The target is the flagellar protein FliT from Leeia.

Target sequence: MTESIPLTLEQLESLVSRLLEAARGEDWESVHELLPQLVTPLVDDTTAPAVQQRIQSLQQALSQLEPVLRARMRTLQDDLGAVSVAQRVNKAYSPG

Starting minibinder sequence: MSEREREREELRRQREEAAEFPARLFEIRLEIVDLLQGGGMSPEAKEEMREANRERVRQLRALP

Modelled complex:
Amino acid sequence: MTESIPLTLEQLESLVSRLLEAARGEDWESVHELLPQLVTPLVDDTTAPAVQQRIQSLQQALSQLEPVLRARMRTLQDDLGAVSVAQRVNKAYSPG
Amino acid sequence: MSEREREREELRRQREEAAEFPARLFEIRLEIVDLLQGGGMSPEAKEEMREANRERVRQLRALP
Repeated sequence: MTESIPLTLEQLESLVSRLLEAARGEDWESVHELLPQLVTPLVDDTTAPAVQQRIQSLQQALSQLEPVLRARMRTLQDDLGAVSVAQRVNKAYSPG
Repeated sequence: MSEREREREELRRQREEAAEFPARLFEIRLEIVDLLQGGGMSPEAKEEMREANRERVRQLRALP
């Protein structure tokens, strides 16, 4: 059964927490599955101060995710470059 | 296909998947900012942020 159900604020908070945990644990398969589920939540009263505080906390949690994802990209690109270079050049010099 | 080519292909797939992460994260963050402002962000402001993000994503794909 495939459903397109909008998220509540509580569900989005839980999803972001799980996403941070997965990213920090290097569970990239879970990150790949969870990230597309991030959608704008249905919030009826965005002007309520408690709701705005929760949305601001979500924004901060998402900002903590960004450097982790950027580091993943850097690691993959370093590994890709190392495989290419090491097998052409460094094998000839026994770089150990 | 050599084992070296297989390793590079697997790393390329992982990089391509990971490259989607910053773009998707930006989209949800943009929508959350708009939500905090009560949906009042102008179309020009949104487009400027999207253009900046497209360049940022392009830079991540083309990392030297």

All structures and binding effects described here come from computation, not from measurement.

## Mutant 1: L63F

The change is L63F, and the binder's predicted hold is neither tighter nor looser than that of the starting design, our first reference. In the binder's C-terminal loop, Leu63 rests against target Gln77. Phenylalanine keeps that contact and also reaches target Arg70 and Met73. Touching more surface does not by itself improve a design, and leucine stays.

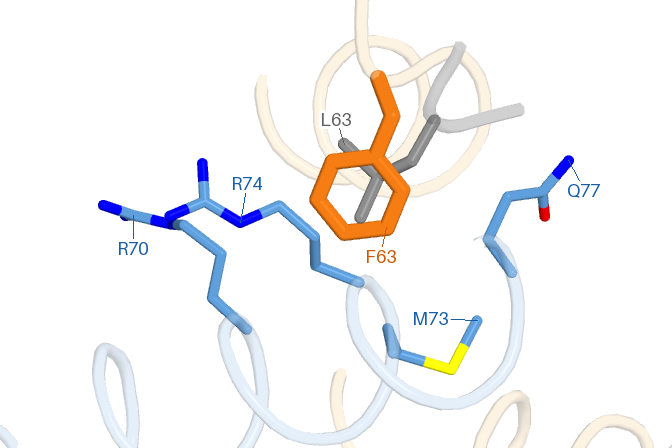
L63F near target Arg70, Met73 and Gln77, with the old binder laid onto the new pose (old side chain gray, new orange, target residues blue). These views use one predicted model apiece and draw its polar contacts as dashes; the text follows the consensus of the predictions, so the two can differ.

## Mutant 2: I32L

With I32L, the binder is predicted to bind more avidly. Ile32, on the binder's first helix, lies against target Gln59, whereas leucine also meets target Pro41 and Ile55. The two residues are isomers, so the gain probably comes from shape: leucine branches farther from the backbone and may fit this partly nonpolar patch better. This mutant becomes the reference.

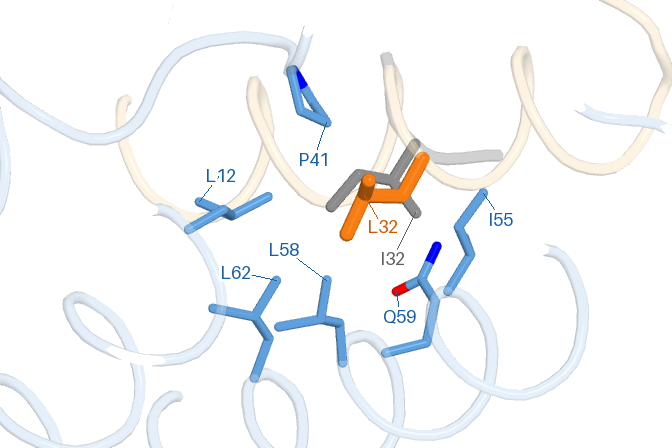
I32L among target Pro41, Ile55 and Gln59.

## Mutant 3: E17R/F21S/L36A

For E17R/F21S/L36A, computed binding is stronger than that of the reference. All three sites lie on the first helix. Reversing the charge at binder position 17 adds a salt bridge to target Glu29. Ser21 only grazes target His32, Leu35 and Leu69, which the phenylalanine pressed against, while Ala36 still touches target Ile55 and makes a backbone hydrogen bond to target Gln52.

The new charge pair may help, as may the removal of bulk, but their effects cannot be separated. All three mutations are carried forward.

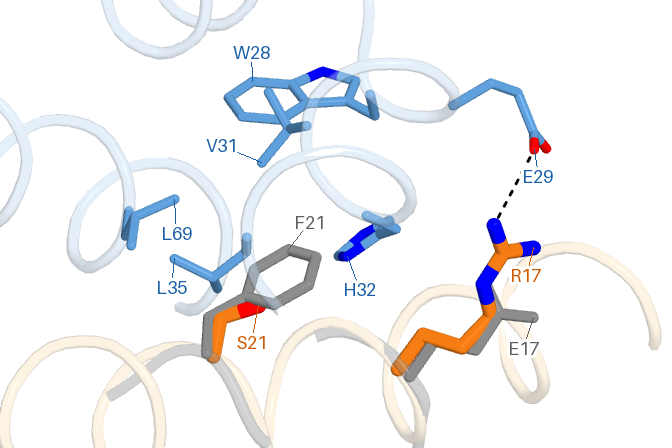
F21S and E17R beside target Glu29, His32, Leu35 and Leu69.

## Mutant 4: Q14L/R17E/S21R

The change is Q14L/R17E/S21R, and the predicted hold is far looser. In the reference, binder Gln14 hydrogen-bonds to target Arg72, binder Arg17 pairs with target Glu29, and binder Ser21 takes up little room. The mutant cannot be placed reliably on the target, so any explanation is tentative. Leucine cannot make that side-chain hydrogen bond, glutamate could repel Glu29, and arginine may be hard to accommodate near the target's leucines. The reference stands.

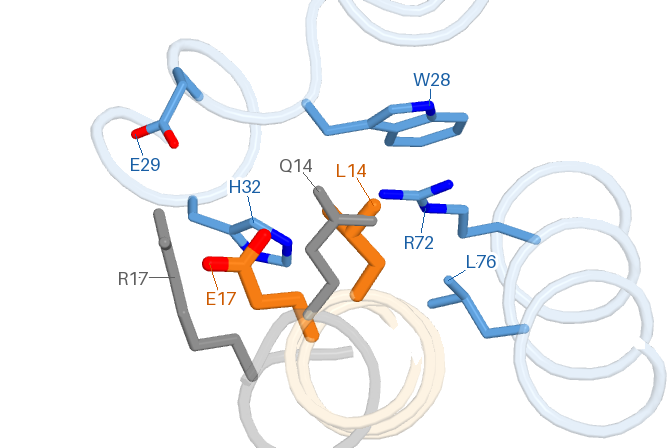
Q14L and R17E laid onto the earlier design's pose, near target Glu29, His32, Arg72 and Leu76.

## Mutant 5: L25Y/R29Q

With L25Y/R29Q, the binder is expected to bind less avidly. On the first helix, Leu25 nestles against target Leu62, Leu65 and Glu66. Tyrosine keeps these partners and adds a hydrogen bond to the backbone of Leu62. Binder Gln29, however, gives up arginine's salt bridge to target Glu66 and backbone hydrogen bond to target Gln59. That loss is a plausible cause, although the bulkier tyrosine may contribute. Neither mutation is kept.

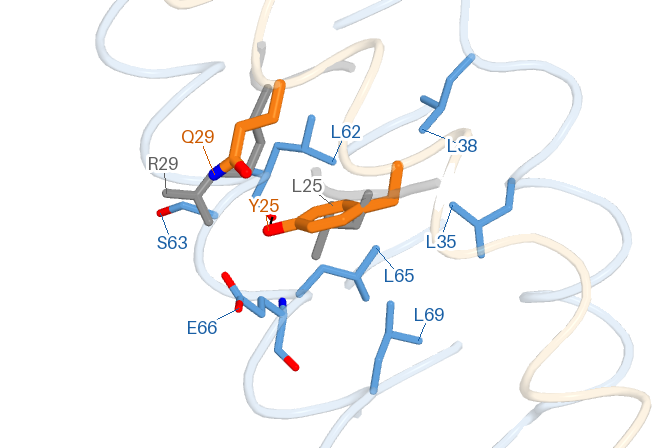
L25Y and R29Q facing target Leu62, Ser63, Leu65 and Glu66.

## Mutant 6: R12H/L32F

Here we assess R12H/L32F, whose modelled binding is far weaker than the reference's. Binder position 12 only brushes target Leu80 with either residue, so suspicion falls on position 32. There, phenylalanine leaves target Pro41 and Ile55 for Leu12, Thr40, Leu58 and Leu62, while binder Ile28, Arg29 and Ala36 lose contacts. The ring may be too large to fit without disturbing its neighbours. The pair is discarded.

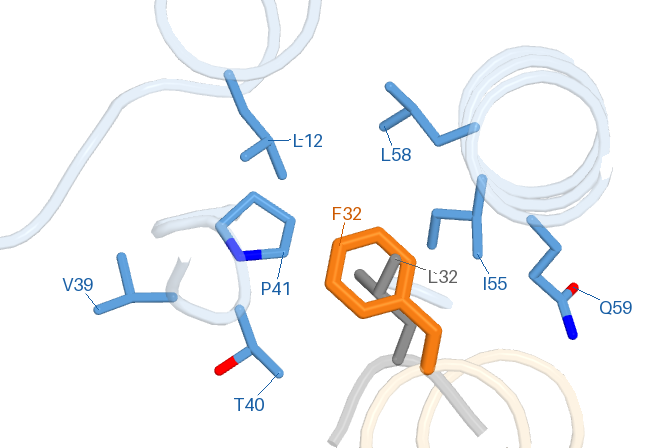
L32F among target Leu12, Thr40, Pro41, Ile55 and Leu58.

## Mutant 7: P22L

The mutation is P22L, and its predicted effect is a tighter hold. Binder Pro22 has no consistent partner, whereas leucine lies against target Leu69 and Arg70. Nearby, binder Ser21 gains a hydrogen bond to target His32, and binder Phe26 meets target Glu66. Proline lacks the amide hydrogen used in helical hydrogen bonding, so leucine may both steady the first helix and supply nonpolar surface. This is the new reference.

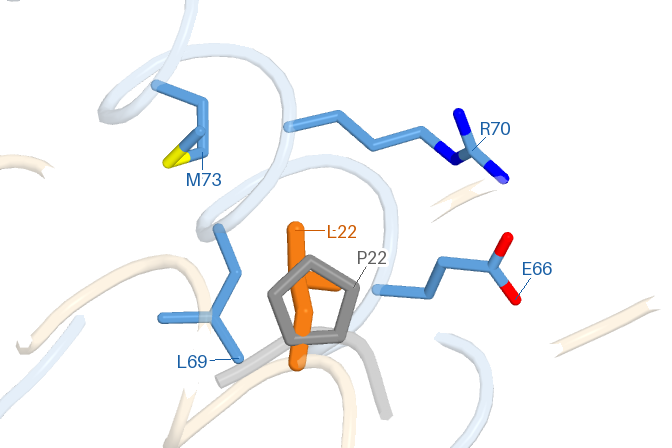
P22L beside target Glu66, Leu69, Arg70 and Met73.

## Mutant 8: R17D/L32K

With R17D/L32K, the binder is predicted to bind less avidly. Binder Asp17 stays on target His32 and binder Lys32 on target Gln59, each adding a backbone hydrogen bond. Lysine also reaches target Leu12, but binder Arg24, Ile28 and Arg29 lose contacts. Placing a charge in nonpolar surroundings may be costly, as may bringing an acid near target Glu29. The reference is unchanged.

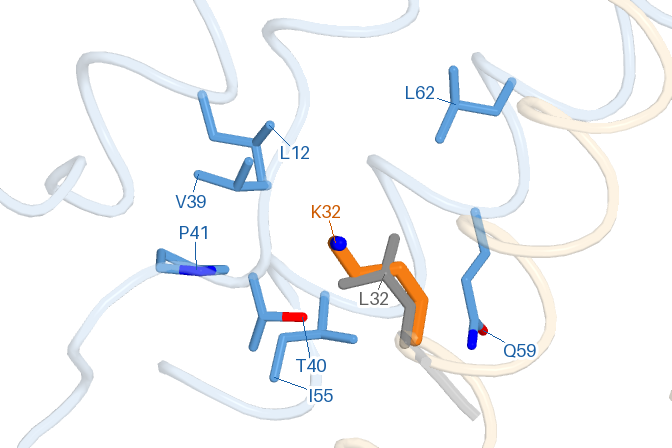
L32K near target Leu12, Pro41, Ile55 and Gln59.

## Mutant 9: A18G

For A18G, computed binding is on par with the reference. Ala18, on the binder's first helix, touches target Met73, while glycine only skims target His32 and Met73. Binder Ala19 and Ser21 also lose some packing. The alanine methyl apparently contributes little, but removing it brings no advantage, so it stays.

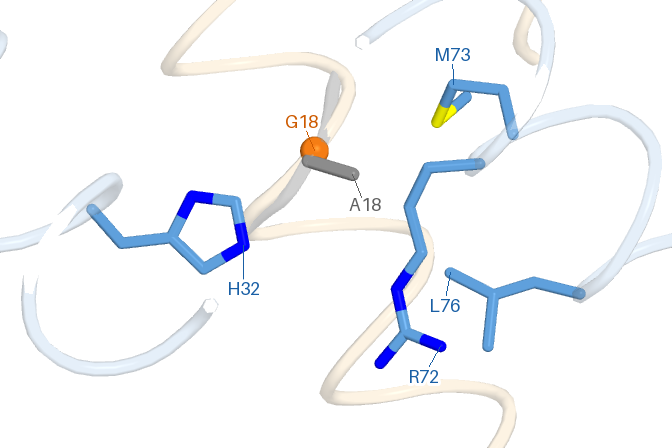
A18G near target His32 and Met73.

## Mutant 10: P64M

The change is P64M, and the modelled hold is essentially the same. The binder's terminal proline hardly reaches target Gln77 and Leu80. Methionine settles against target Met73 and Gln77, but binder Leu63 lets go of Gln77, and binder Leu22 of target Arg70. This looks like an even trade, and it is not adopted.

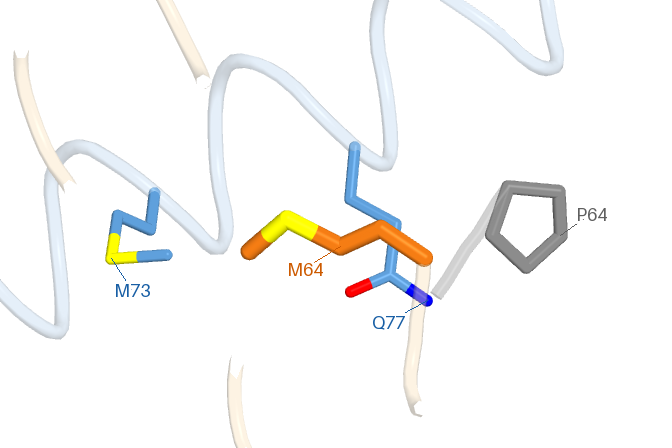
P64M near target Met73 and Gln77, with the old binder laid onto the new pose.

## Mutant 11: R12Y/A18V

With R12Y/A18V, the binder is expected to bind more avidly. Binder Tyr12 rests on target Leu80, as arginine did. Binder Val18 keeps alanine's contact with target Met73 and extends to target His32 and Leu69. Valine may fill a space that both alanine and glycine leave open, although it is not tested apart from the tyrosine. Both mutations enter the reference.

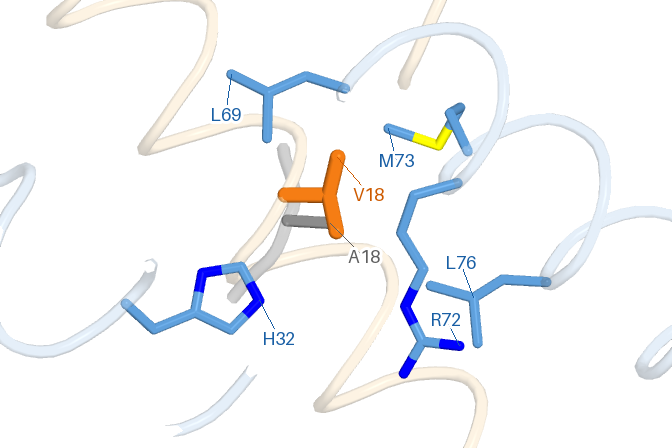
A18V among target His32, Leu69 and Met73.

## Mutant 12: R8Y

The R8Y mutant has predicted binding comparable to the reference's. Early in the first helix, Arg8 contacts target Val83. Tyrosine adds target Leu80, but binder Tyr12 loses its own contact with that residue, suggesting that the rings compete for one patch. Arginine is retained.

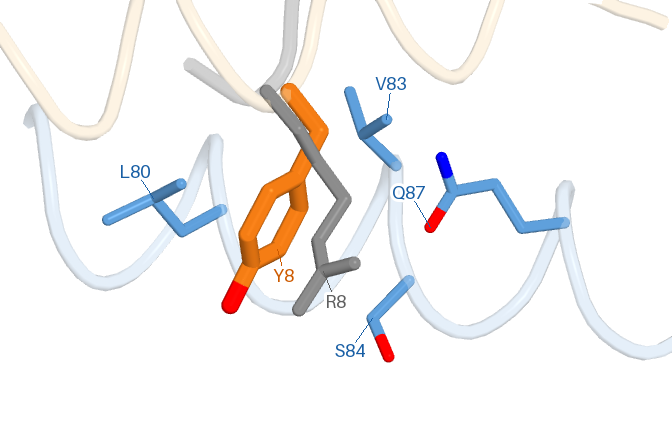
R8Y beside target Leu80 and Val83.

## Mutant 13: E5M

The mutation is E5M, and the computed hold is neither tighter nor looser. Near the binder's N-terminus, Glu5 just grazes target Gln87, and methionine finds no lasting partner. A side chain so peripheral probably has little influence on binding. The reference stands.

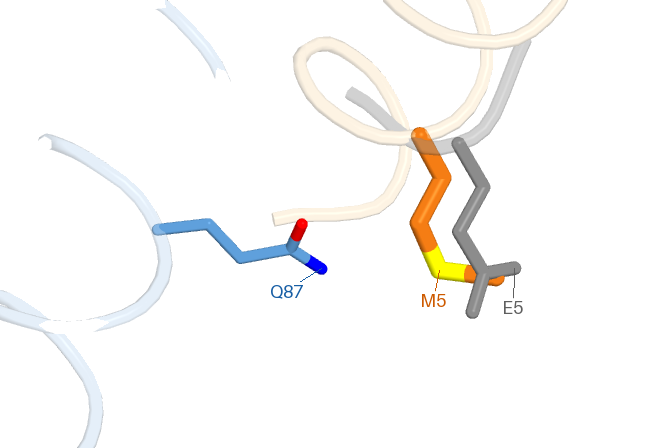
E5M near target Gln87.

## Mutant 14: L11I

With L11I, the binder is predicted to bind much as before. Both residues at this first-helix site lie against target Asp79 and Leu80, and isoleucine also touches target Leu76. Unlike binder position 32, this site seems indifferent to where the side chain branches. Leucine stays.

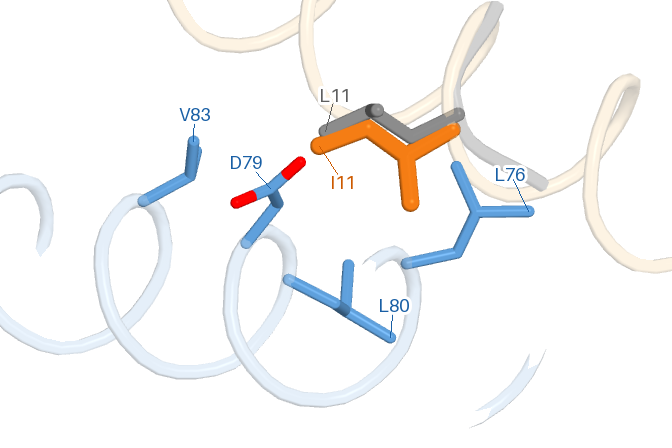
L11I against target Leu76, Asp79 and Leu80.

## Mutant 15: L25A/R29V/L32I

For L25A/R29V/L32I, modelled binding is weaker than that of the reference. Binder Ala25 loses leucine's close fit against target Leu62, Leu65 and Glu66. Binder Val29 still touches Leu62 but cannot form the salt bridge to Glu66. Binder Ile32 stays on target Gln59, yet undoes an earlier favorable mutation. Each could contribute to the decline, and none is kept.

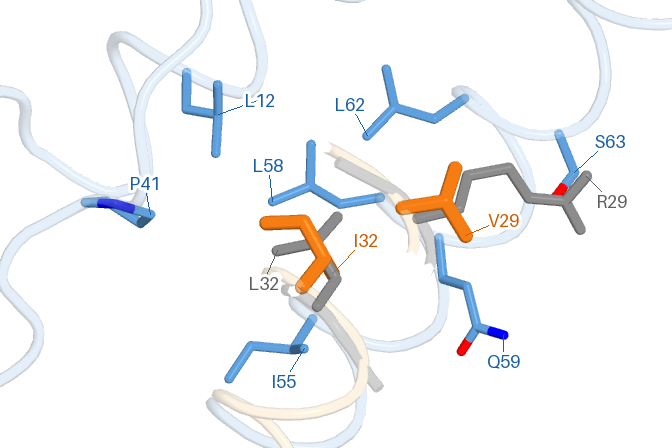
L32I and R29V near target Ile55, Gln59, Leu62 and Ser63.

## Mutant 16: Y12R/L35I

The change is Y12R/L35I, and the predicted hold is about the same. Binder Arg12 contacts target Leu80, as tyrosine does. Late in the first helix, Ile35 keeps target Pro41 and Thr46 and exchanges target Ile55 for Val43. Unless the two mutations offset each other, tyrosine is dispensable, which points toward Val18 as the source of the gain in mutant 11. The reference is retained.

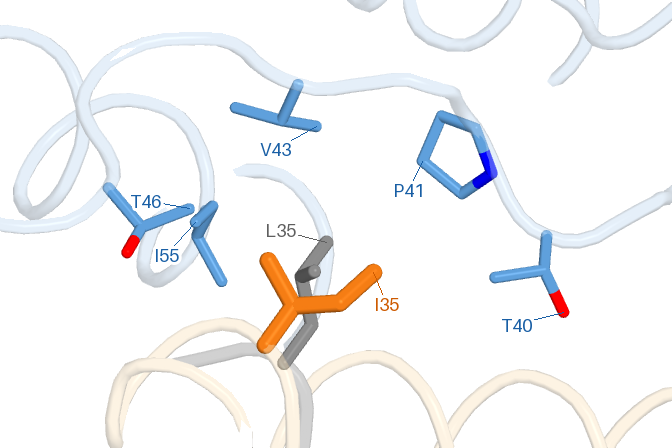
L35I among target Pro41, Val43, Thr46 and Ile55.

## What FliT wants from a binder

The best design is mutant 11, which carries R12Y/E17R/A18V/F21S/P22L/I32L/L36A and is predicted to bind far better than the starting design.

Final sequence: MSEREREREELYRQRERVAESLARLFEIRLELVDLAQGGGMSPEAKEEMREANRERVRQLRALP

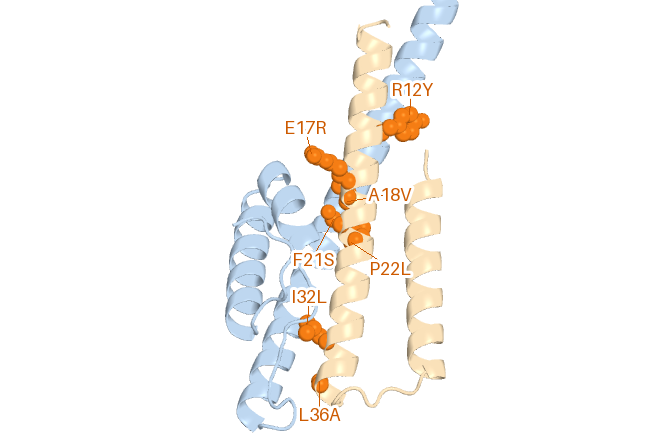
The final complex, with the target pale blue, the binder pale orange and side chains that differ from the start as orange spheres.

The predictions favor a long helix with medium-sized aliphatic side chains along its binding face. Binder Val18 and Leu22 cover the area around target Leu69, binder Leu25 meets target Leu62 and Leu65, and binder Ile28 and Leu35 contact the target loop running from Leu38 to Thr46. At binder position 32, beside target Gln59, leucine is preferred to isoleucine. The leucines at 22 and 32 have the clearest support, since each helps as a single mutation.

Polar residues flank this strip. The favored design pairs binder Arg29 and Arg56 with target Glu66, and hydrogen-bonds binder Arg24 to the backbone of the target loop. It also has arginine at 17 and small residues at 21 and 36, although these are supported only as a group, and the Arg17 salt bridge does not persist in the final model.

The predictions disfavor combinations that put an aromatic ring or a charge at binder position 32, replace Leu25 and Arg29 together, or bring an acid back to position 17. The mutations tried at positions 5, 8, 11, 63 and 64 leave predicted binding about the same, even when they add contacts.